The target is a substrate-binding domain-containing protein from Pseudomonas aeruginosa.

Target sequence: MQNILISGAASGIGAASARLFHRRGWRVGLLDITETFPAVEIELMADTARNLSEQLQKGYLDLIFQTDSLRHESVLNLELGSYPLRWIVSTGSIYHRDYASLADLARERVVTFSKHSRPHQDVLGLLHANGVAAPRLNCVNSVAAMTRLLRDGFGVGALPPALVSQELERGELTLLRLGPPPPNLPVVVSWRGGTGLELVDEVVELSKTVLADYAANVGPECMLLAPLKKGVGRLRSR

Starting minibinder sequence: RIVIAFGPFLLQFLAAFLEALDSRQGGSPEDAIEELEEILEQMRESYPDDGSDYSEESIEQLEEVIDELRERS

A model of the two together, with the target as the first chain:
């Protein structure tokens, strides 16, 4: 299965992914295709940071949107916003109770994301700092897996309310009144520095607008925008 | 051409991004749904049941995102 083939069709450029650009009513003139809306191929990625950095460096990827920065001297990172995180449980389960402090989670099953992920490390650090030296952690690889385990009453999870808003609205899941919450999970775009590729700049600017609209729709409990500085909004990987 | 990767926590952002991209080309929200359905179909074909938890879970997440987008259209 291939990605959508777009732009440069008159030149015979092959291999662009077709799955992204089956578009009705494309009105871009052939002379302006590459300057107006360039061909975009989207790939969903696993959370192996080392592999993503290598793919970016080798030119297999041009941009990465994810929830952590890539640490490499040639990679630029820009935080666009962040997901607030909360402690979440199945409504009415044995975990749905008033905890006096994070130390009380020492005896509870805690569900977190994969061991190498930013949210896992943040949850572990928070629990350690609050007197839980040996938490009972159970790791899952995705939001869907987390949501299923939480709905089943498997434990206490730390995740963004934005990702389970329907379950919260339906009363299947509940936010615990338990502080402090885990650190916010940043939304980051990463790319190779020094290339000057103007299409990358256009995508980054579009992504800022998209995230701003999203944040306005879902509210600050679900998405916070990063403060933007003119000409300085990029993070270096060192 | 630009190749963009999206992490699994950002599937809703992916959907919003596709809508914005289509809108700049004169497209409609239904175009984004069609594009996401094609991505979903490719995931089902490229990620067969090889025992990988990531593949199945990402498919389920994308299905939910698509359903949510349909309810809004």
């Amino acid at each position: 299965m291939q990605n959508i083939l777009i732009s440069g069709a008159a030149s015979g450029i092959g291999a662009a992914s077709a799955r992204l650009f089956h578009r009705r009513g494309w009105r871009v003139g052939l002379l302006d295709i590459t300057e107006t809306f360039p061909a975009v191929e989207i790939e969903l990625m696993a959370d192996t940071a080392r592999n993503l950095s290598e793919q970016l460096q080798k030119g297999y990827l041009d941009l990465i949107f994810q929830t952590d920065s890539l640490r490499h001297e040639s990679v630029l990172n820009l935080e666009l916003g962040s997901y607030p995180l909360r402690w979440i449980v199945s409504t009415g389960s044995i975990y749905h109770r008033d905890y006096a402090s994070l130390a009380d989670l020492a005896r509870e099953r805690v569900v977190t994301f994969s061991k190498h992920s930013r949210p896992h490390q943040d949850v572990l650090g928070l629990l350690h700092a609050n007197g839980v030296a040996a938490p009972r952690l159970n790791c899952v690889n995705s939001v869907a897996a987390m949501t299923r385990l939480l709905r089943d009453g498997f434990g206490v999870g730390a995740l963004p309310p934005a990702l389970v808003s329907q379950e919260l609205e339906r009363g299947e899941l509940t936010l615990l009144r338990l502080g402090p919450p885990p650190p916010n999970l940043p939304v980051v775009v990463s790319w190779r520095g020094g290339t000057g590729l103007e299409l990358v700049d256009e995508v980054v600017e579009l992504s800022k607008t998209v995230l701003a609209d999203y944040a306005a729709n879902v509210g600050p409990e679900c998405m916070l925008l990063a403060p933007l500085k003119k000409g300085v909004g990029r993070l270096r990987s060192r | 051409r630009i190749v963009i990767a999206f992490g699994p926590f950002l599937l809703q952002f992916l959907a919003a991004f596709l809508e914005a991209l289509d809108s700049r080309q004169g497209g409609s929200p239904e175009d984004a749904i069609e594009e996401l359905e094609e991505i979903l179909e490719q995931m089902r074909e490229s990620y067969p049941d090889d025992g990988s938890d990531y593949s199945e879970e990402s498919i389920e997440q994308l299905e939910e995102v698509i359903d949510e987008l349909r309810e809004r259209s």

All structures and binding effects described here come from computation rather than measurement.

## Design 1

L10A+Q12R+Q61E has lower predicted affinity than the starting binder and yields no reliable binding model. Originally, binder L10 rests against target F65, Y83 and V187, binder Q12 hydrogen-bonds to target Y214, and binder Q61 touches target V143. Alanine probably leaves a nonpolar site underfilled, but the changes cannot be separated. The starting binder remains the current lead.

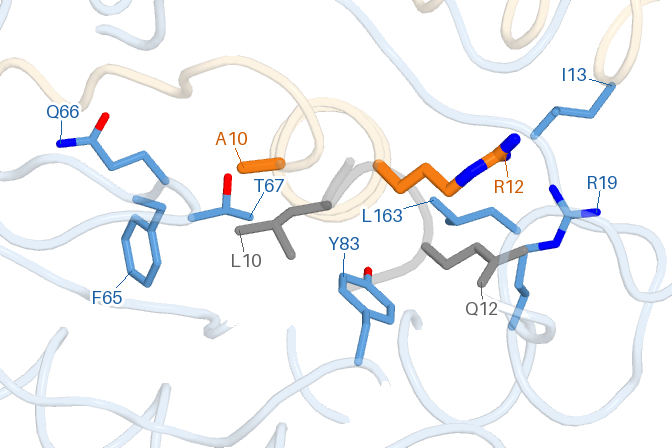
L10A and Q12R near target F65, Y83 and L163, with old side chains gray, new ones orange and target residues blue. Dashes in these pictures mark polar contacts in a single prediction; the text follows the consensus of the predictions, so the two can differ.

## Design 2

R1Q+E38H+Y47F brings a predicted loss and is dropped. Binder Q1 hydrogen-bonds to target E43, while binder H38 and F47 make no lasting contact. The pose moves, and binder I2 trades a backbone bond with target A39 for one with E43. Removing a positive charge near acidic target residues may contribute, but the contacts offer no clear explanation.

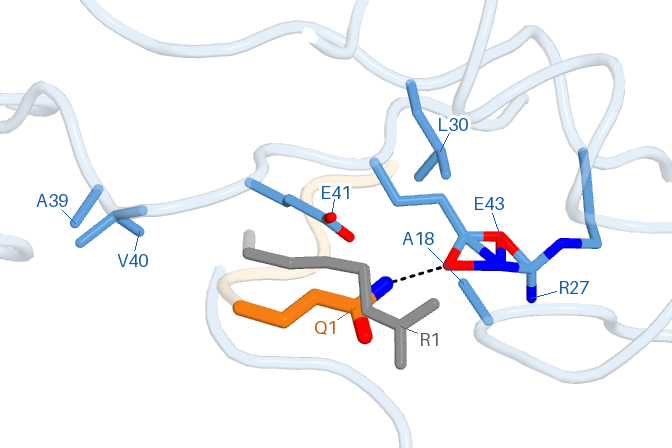
R1Q near target E41 and E43.

## Design 3

I2L+A20L+R24Y is far inferior by the score, with no dependable model of the complex. In the current lead, binder I2 pairs with the backbone of target A39 and E41, binder A20 grazes target L206 and V210, and binder R24 lies against target F37 and L206. Bulkier residues could crowd this helix face, although no single cause is established.

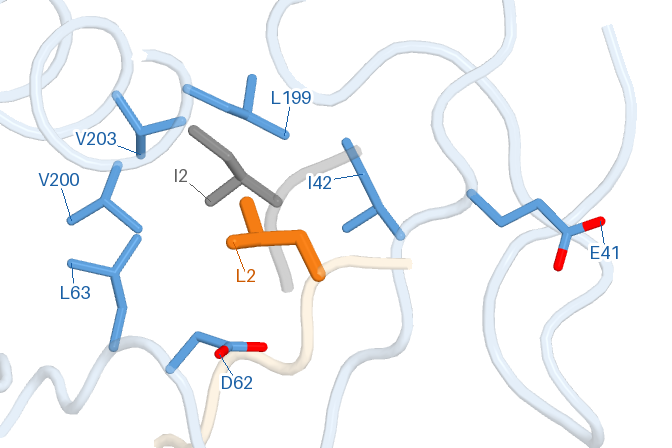
I2L near target E41, D62 and L199.

## Design 4

With I2L+V3R+E57G, predicted affinity is higher, and this design becomes the current lead. Binder R3 keeps valine's backbone bonds to target D62 and L63, adds a salt bridge to D62 and hydrogen-bonds to the backbone of G59 and Y60. A long, positive side chain plausibly suits this acidic patch.

The binder strand also slides, so its L2 now pairs with target E41 and E43, and its F6 with target M45 and D47. Binder G57 gives up a hydrogen bond to target S142. Since I2L also appears in Design 3, leucine itself is evidently not prohibitive.

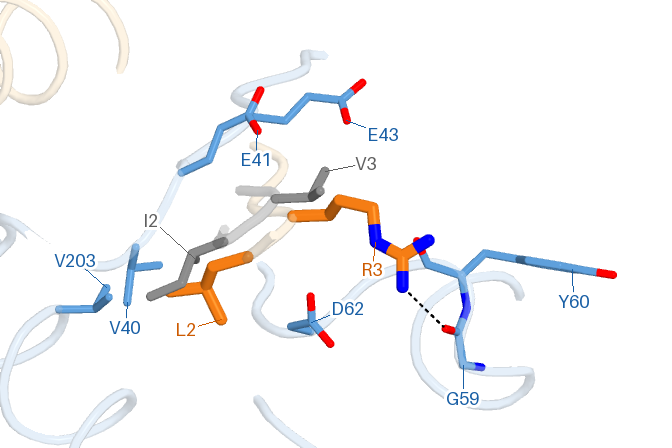
V3R and I2L near target E41, E43, Y60 and D62.

## Design 5

A large predicted loss follows L2R+I4Y+F9L, and no convincing complex emerges. In the current lead, binder L2 contacts target D62 and L63, and binder I4 sits among target I42, L44, L63, F65 and V203. Binder F9 reaches target F113, P119, V143 and L185. Added charge and bulk on the strand, or loss of the loop's aromatic ring, could each disrupt these largely nonpolar contacts.

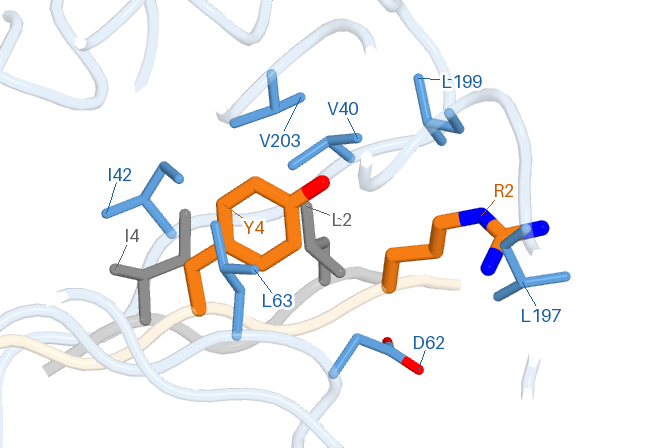
I4Y and L2R near target I42, D62, L63 and V203.

## Design 6

For F6Q+G7N+S23A, predicted affinity is much lower and the binder cannot be placed with confidence. In the current lead, binder F6 and G7 form backbone bonds with target M45, D47 and F65, whereas binder S23 has no stable contact. Glycine permits backbone shapes that other residues strain to adopt, so G7N may distort the strand's exit. Its effect is not isolated.

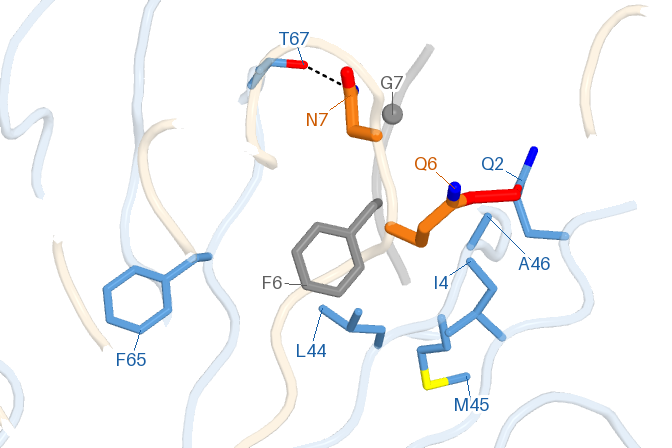
F6Q and G7N near target M45, F65 and T67.

## Design 7

R24E+S55Y+E60Y scores as far inferior to the current lead. Binder Y60 touches target A144 but forfeits glutamate's salt bridge to target R148, and binder E24 keeps only faint contact with target L206. Binder Y55 picks up target T48 in an altered pose. The lost charge pair and weakened helix contact are plausible causes, and the design is dropped.

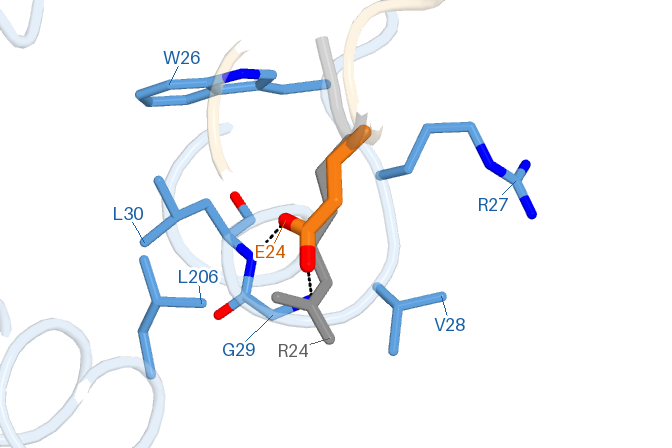
R24E near target W26, R27 and L206, with the old binder laid onto the new pose.

## Design 8

S58M+Q61D gives a predicted gain and takes over as the current lead. Serine at binder position 58 only brushes target S142, whereas the longer methionine lies along target A46, D47 and T48. Binder D61 adds hydrogen bonds to the backbone of target V143 and A144, where a short carboxylate is well suited to accept them from amide groups. As the pose adjusts, binder F9 also reaches target L163. Either change, or both, may supply the gain.

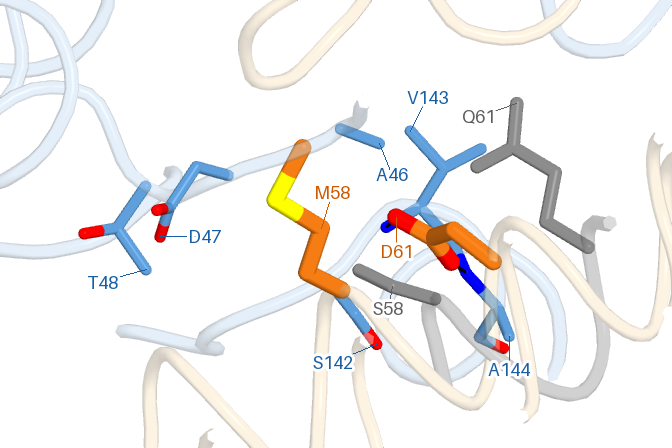
Q61D and S58M near target T48, S142, V143 and A144.

## Design 9

Predicted affinity is far lower for L2F+F13M+A20P, which has no trustworthy bound model. The changes enlarge the binder residue beside target D62 and L63, remove the ring of binder F13 from target F65, V187, V210 and L211, and put proline into the binder's first helix. Proline disrupts helical hydrogen bonding, so damage to the fold is as plausible as poorer packing.

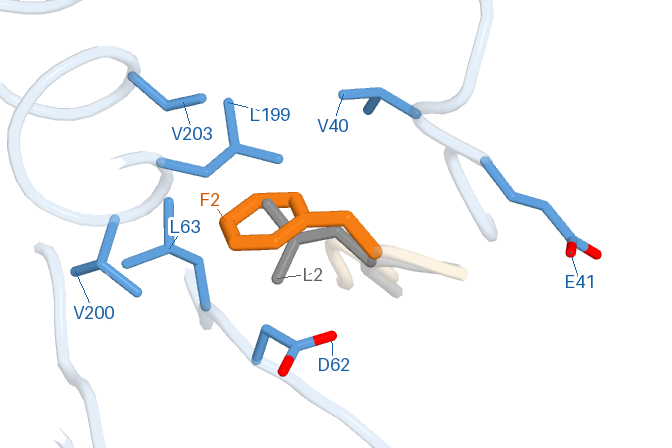
L2F near target D62, L63 and V203.

## Design 10

E35V+Q42E+Y54E is superior by the score, and all three changes carry into the current lead. Binder V35 meets target W26, giving a nonpolar contact where glutamate has no lasting one. Binder position 54 moves from target S114 to T48, and binder E42 only skims target H22. The valine contact may help, but these modest differences do not identify the source of the gain.

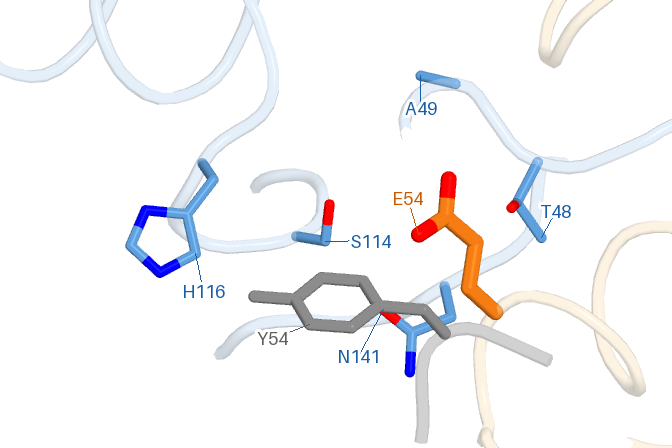
Y54E near target T48 and S114.

## Design 11

L10Q+A16E+G27L leaves predicted affinity about the same and is not retained. Binder Q10 loses leucine's contacts with target F65, T67 and Y83, but keeps Q66 and V187 and hydrogen-bonds to the backbone of P186. Binder E16 gains target Y214, while binder L27 stays clear of the interface. The new contacts may offset the lost packing.

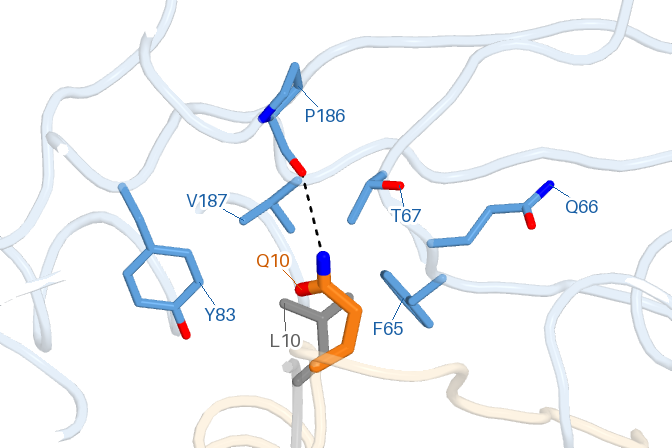
L10Q near target F65, Y83, P186 and V187.

## Design 12

R1S+L10Q+E38D shows neither a predicted gain nor a loss, so the current lead stands. Binder Q10 again bonds to target P186. Binder S1 gives up the salt bridge to target E43, and binder D38 gains a hydrogen bond to target H22. With Design 11, this suggests that position 10 accepts a polar residue long enough to reach the target backbone.

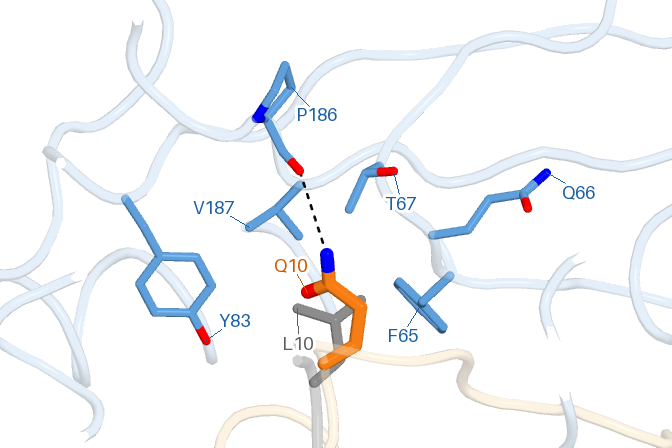
L10Q near target Q66, P186 and V187.

## Design 13

F6Y+Q25L results in lower predicted affinity. Binder Y6 preserves the backbone bonds to target M45 and D47 and the contact with target F65. Binder L25 gains contacts along target W26 to G29, while binder L2 loses target L63. The added hydroxyl may fit poorly in nonpolar surroundings, but the contacts do not account for the loss.

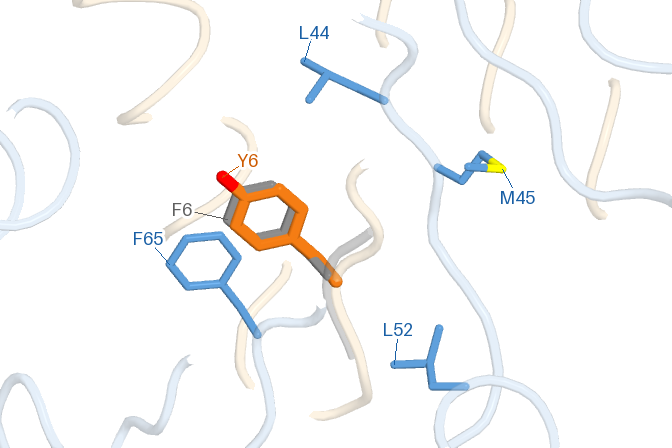
F6Y near target L44, M45, L52 and F65.

## Design 14

F17K+D22L+Q25L incurs a large predicted loss and cannot be modelled reliably on the target. In the current lead, binder F17 nestles against target L44, V203, L206 and S207, while binder D22 and Q25 make little or no contact. Burying a charged lysine in this mostly nonpolar patch is the likeliest problem, although Q25L also occurs in the inferior Design 13.

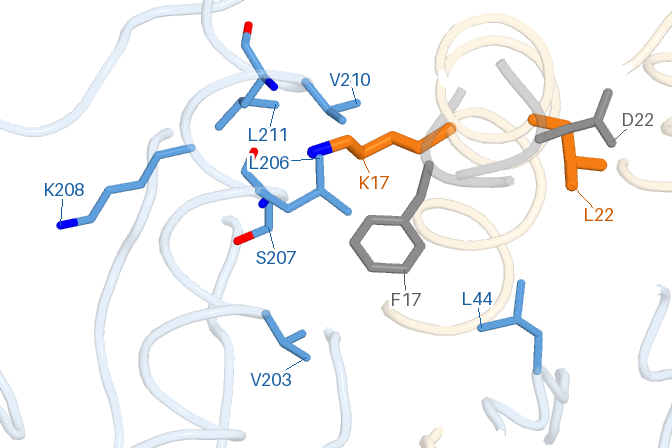
F17K and D22L near target L44, V203 and L206, with the variant laid onto the earlier design's pose.

## Design 15

R1S+A16L+Q25M is level with the current lead by the score and is set aside. Binder L16 reaches target Y214 and binder M25 touches target I4, where the old residues make only glancing contacts. Binder S1 again lacks the salt bridge to target E43. These peripheral gains and losses may cancel, or each may matter little.

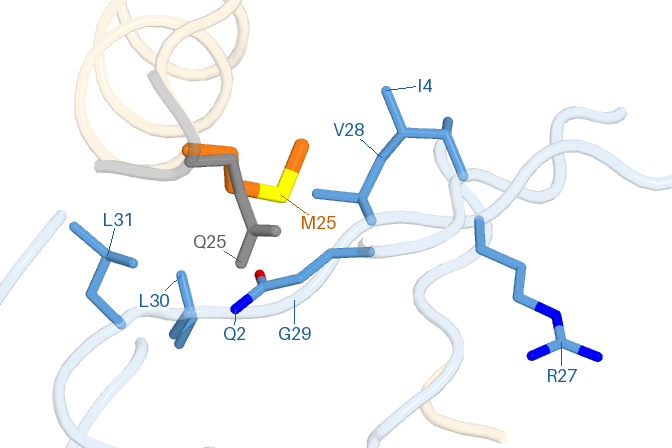
Q25M near target I4, R27 and V28.

## Design 16

With F6S+S55Y, predicted affinity is essentially unchanged. Binder S6 keeps the backbone bonds to target M45 and D47 and still touches target F65, while binder Y55 contacts target T48. Position 6 therefore appears not to require an aromatic ring, though tyrosine 55 could mask a cost. This result also makes S55Y a less likely cause of the loss in Design 7. Neither change is kept.

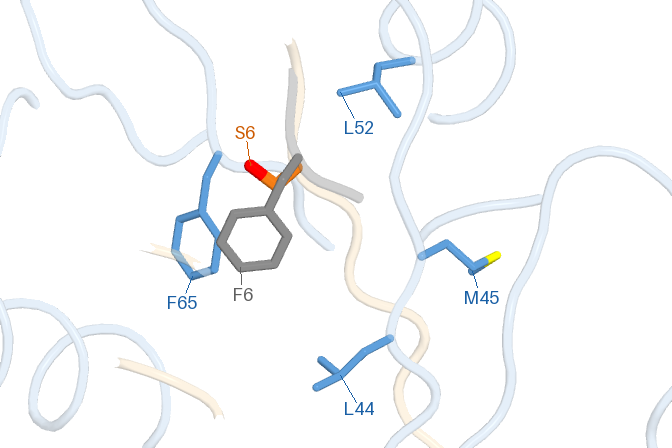
F6S near target L44, M45, L52 and F65.

## Overall result

Design 10 is the best overall, with a confidently modelled interface and much higher predicted affinity than the starting binder. It carries I2L+V3R+E35V+Q42E+Y54E+E57G+S58M+Q61D.

Final sequence: RLRIAFGPFLLQFLAAFLEALDSRQGGSPEDAIEVLEEILEEMRESYPDDGSDESEGMIEDLEEVIDELRERS

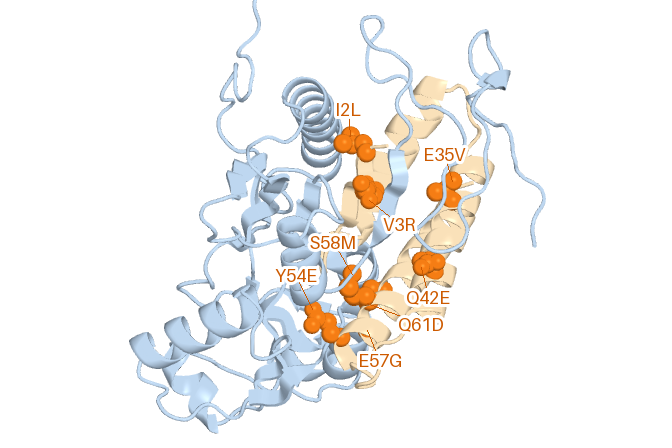
The final complex, with the target pale blue, the binder pale orange and side chains that differ from the start shown as orange spheres.

## What the predictions favor

The predictions favor a binder strand that pairs through its backbone with target E41 to D47 on one side and D62 to F65 on the other. Its preferred residues are leucine at position 2, arginine at 3 beside target D62, and isoleucine at 4, followed by glycine at loop position 7. Position 6 seems to serve mainly through its backbone.

The nonpolar interface rests on binder F9 against target F113, P119 and V143, and on binder F13 and F17 against target F65, L44 and the helix spanning V203 to L211. Binder position 10 accommodates leucine or glutamine. On the binder's third helix, the favored set is methionine at 58 beside target A46 to T48, glutamate at 60 opposite target R148, and aspartate at 61 against the backbone of target V143 and A144. Valine at binder position 35 adds contact with target W26.

The predictions argue against charge in the nonpolar patches, bulky aromatics at binder positions 2 and 4, proline in the first helix, and replacing binder G7, F9, F13, F17 or E60. Extra peripheral contacts do not guarantee a predicted gain. Because every design combines changes, these preferences for individual residues remain inferences.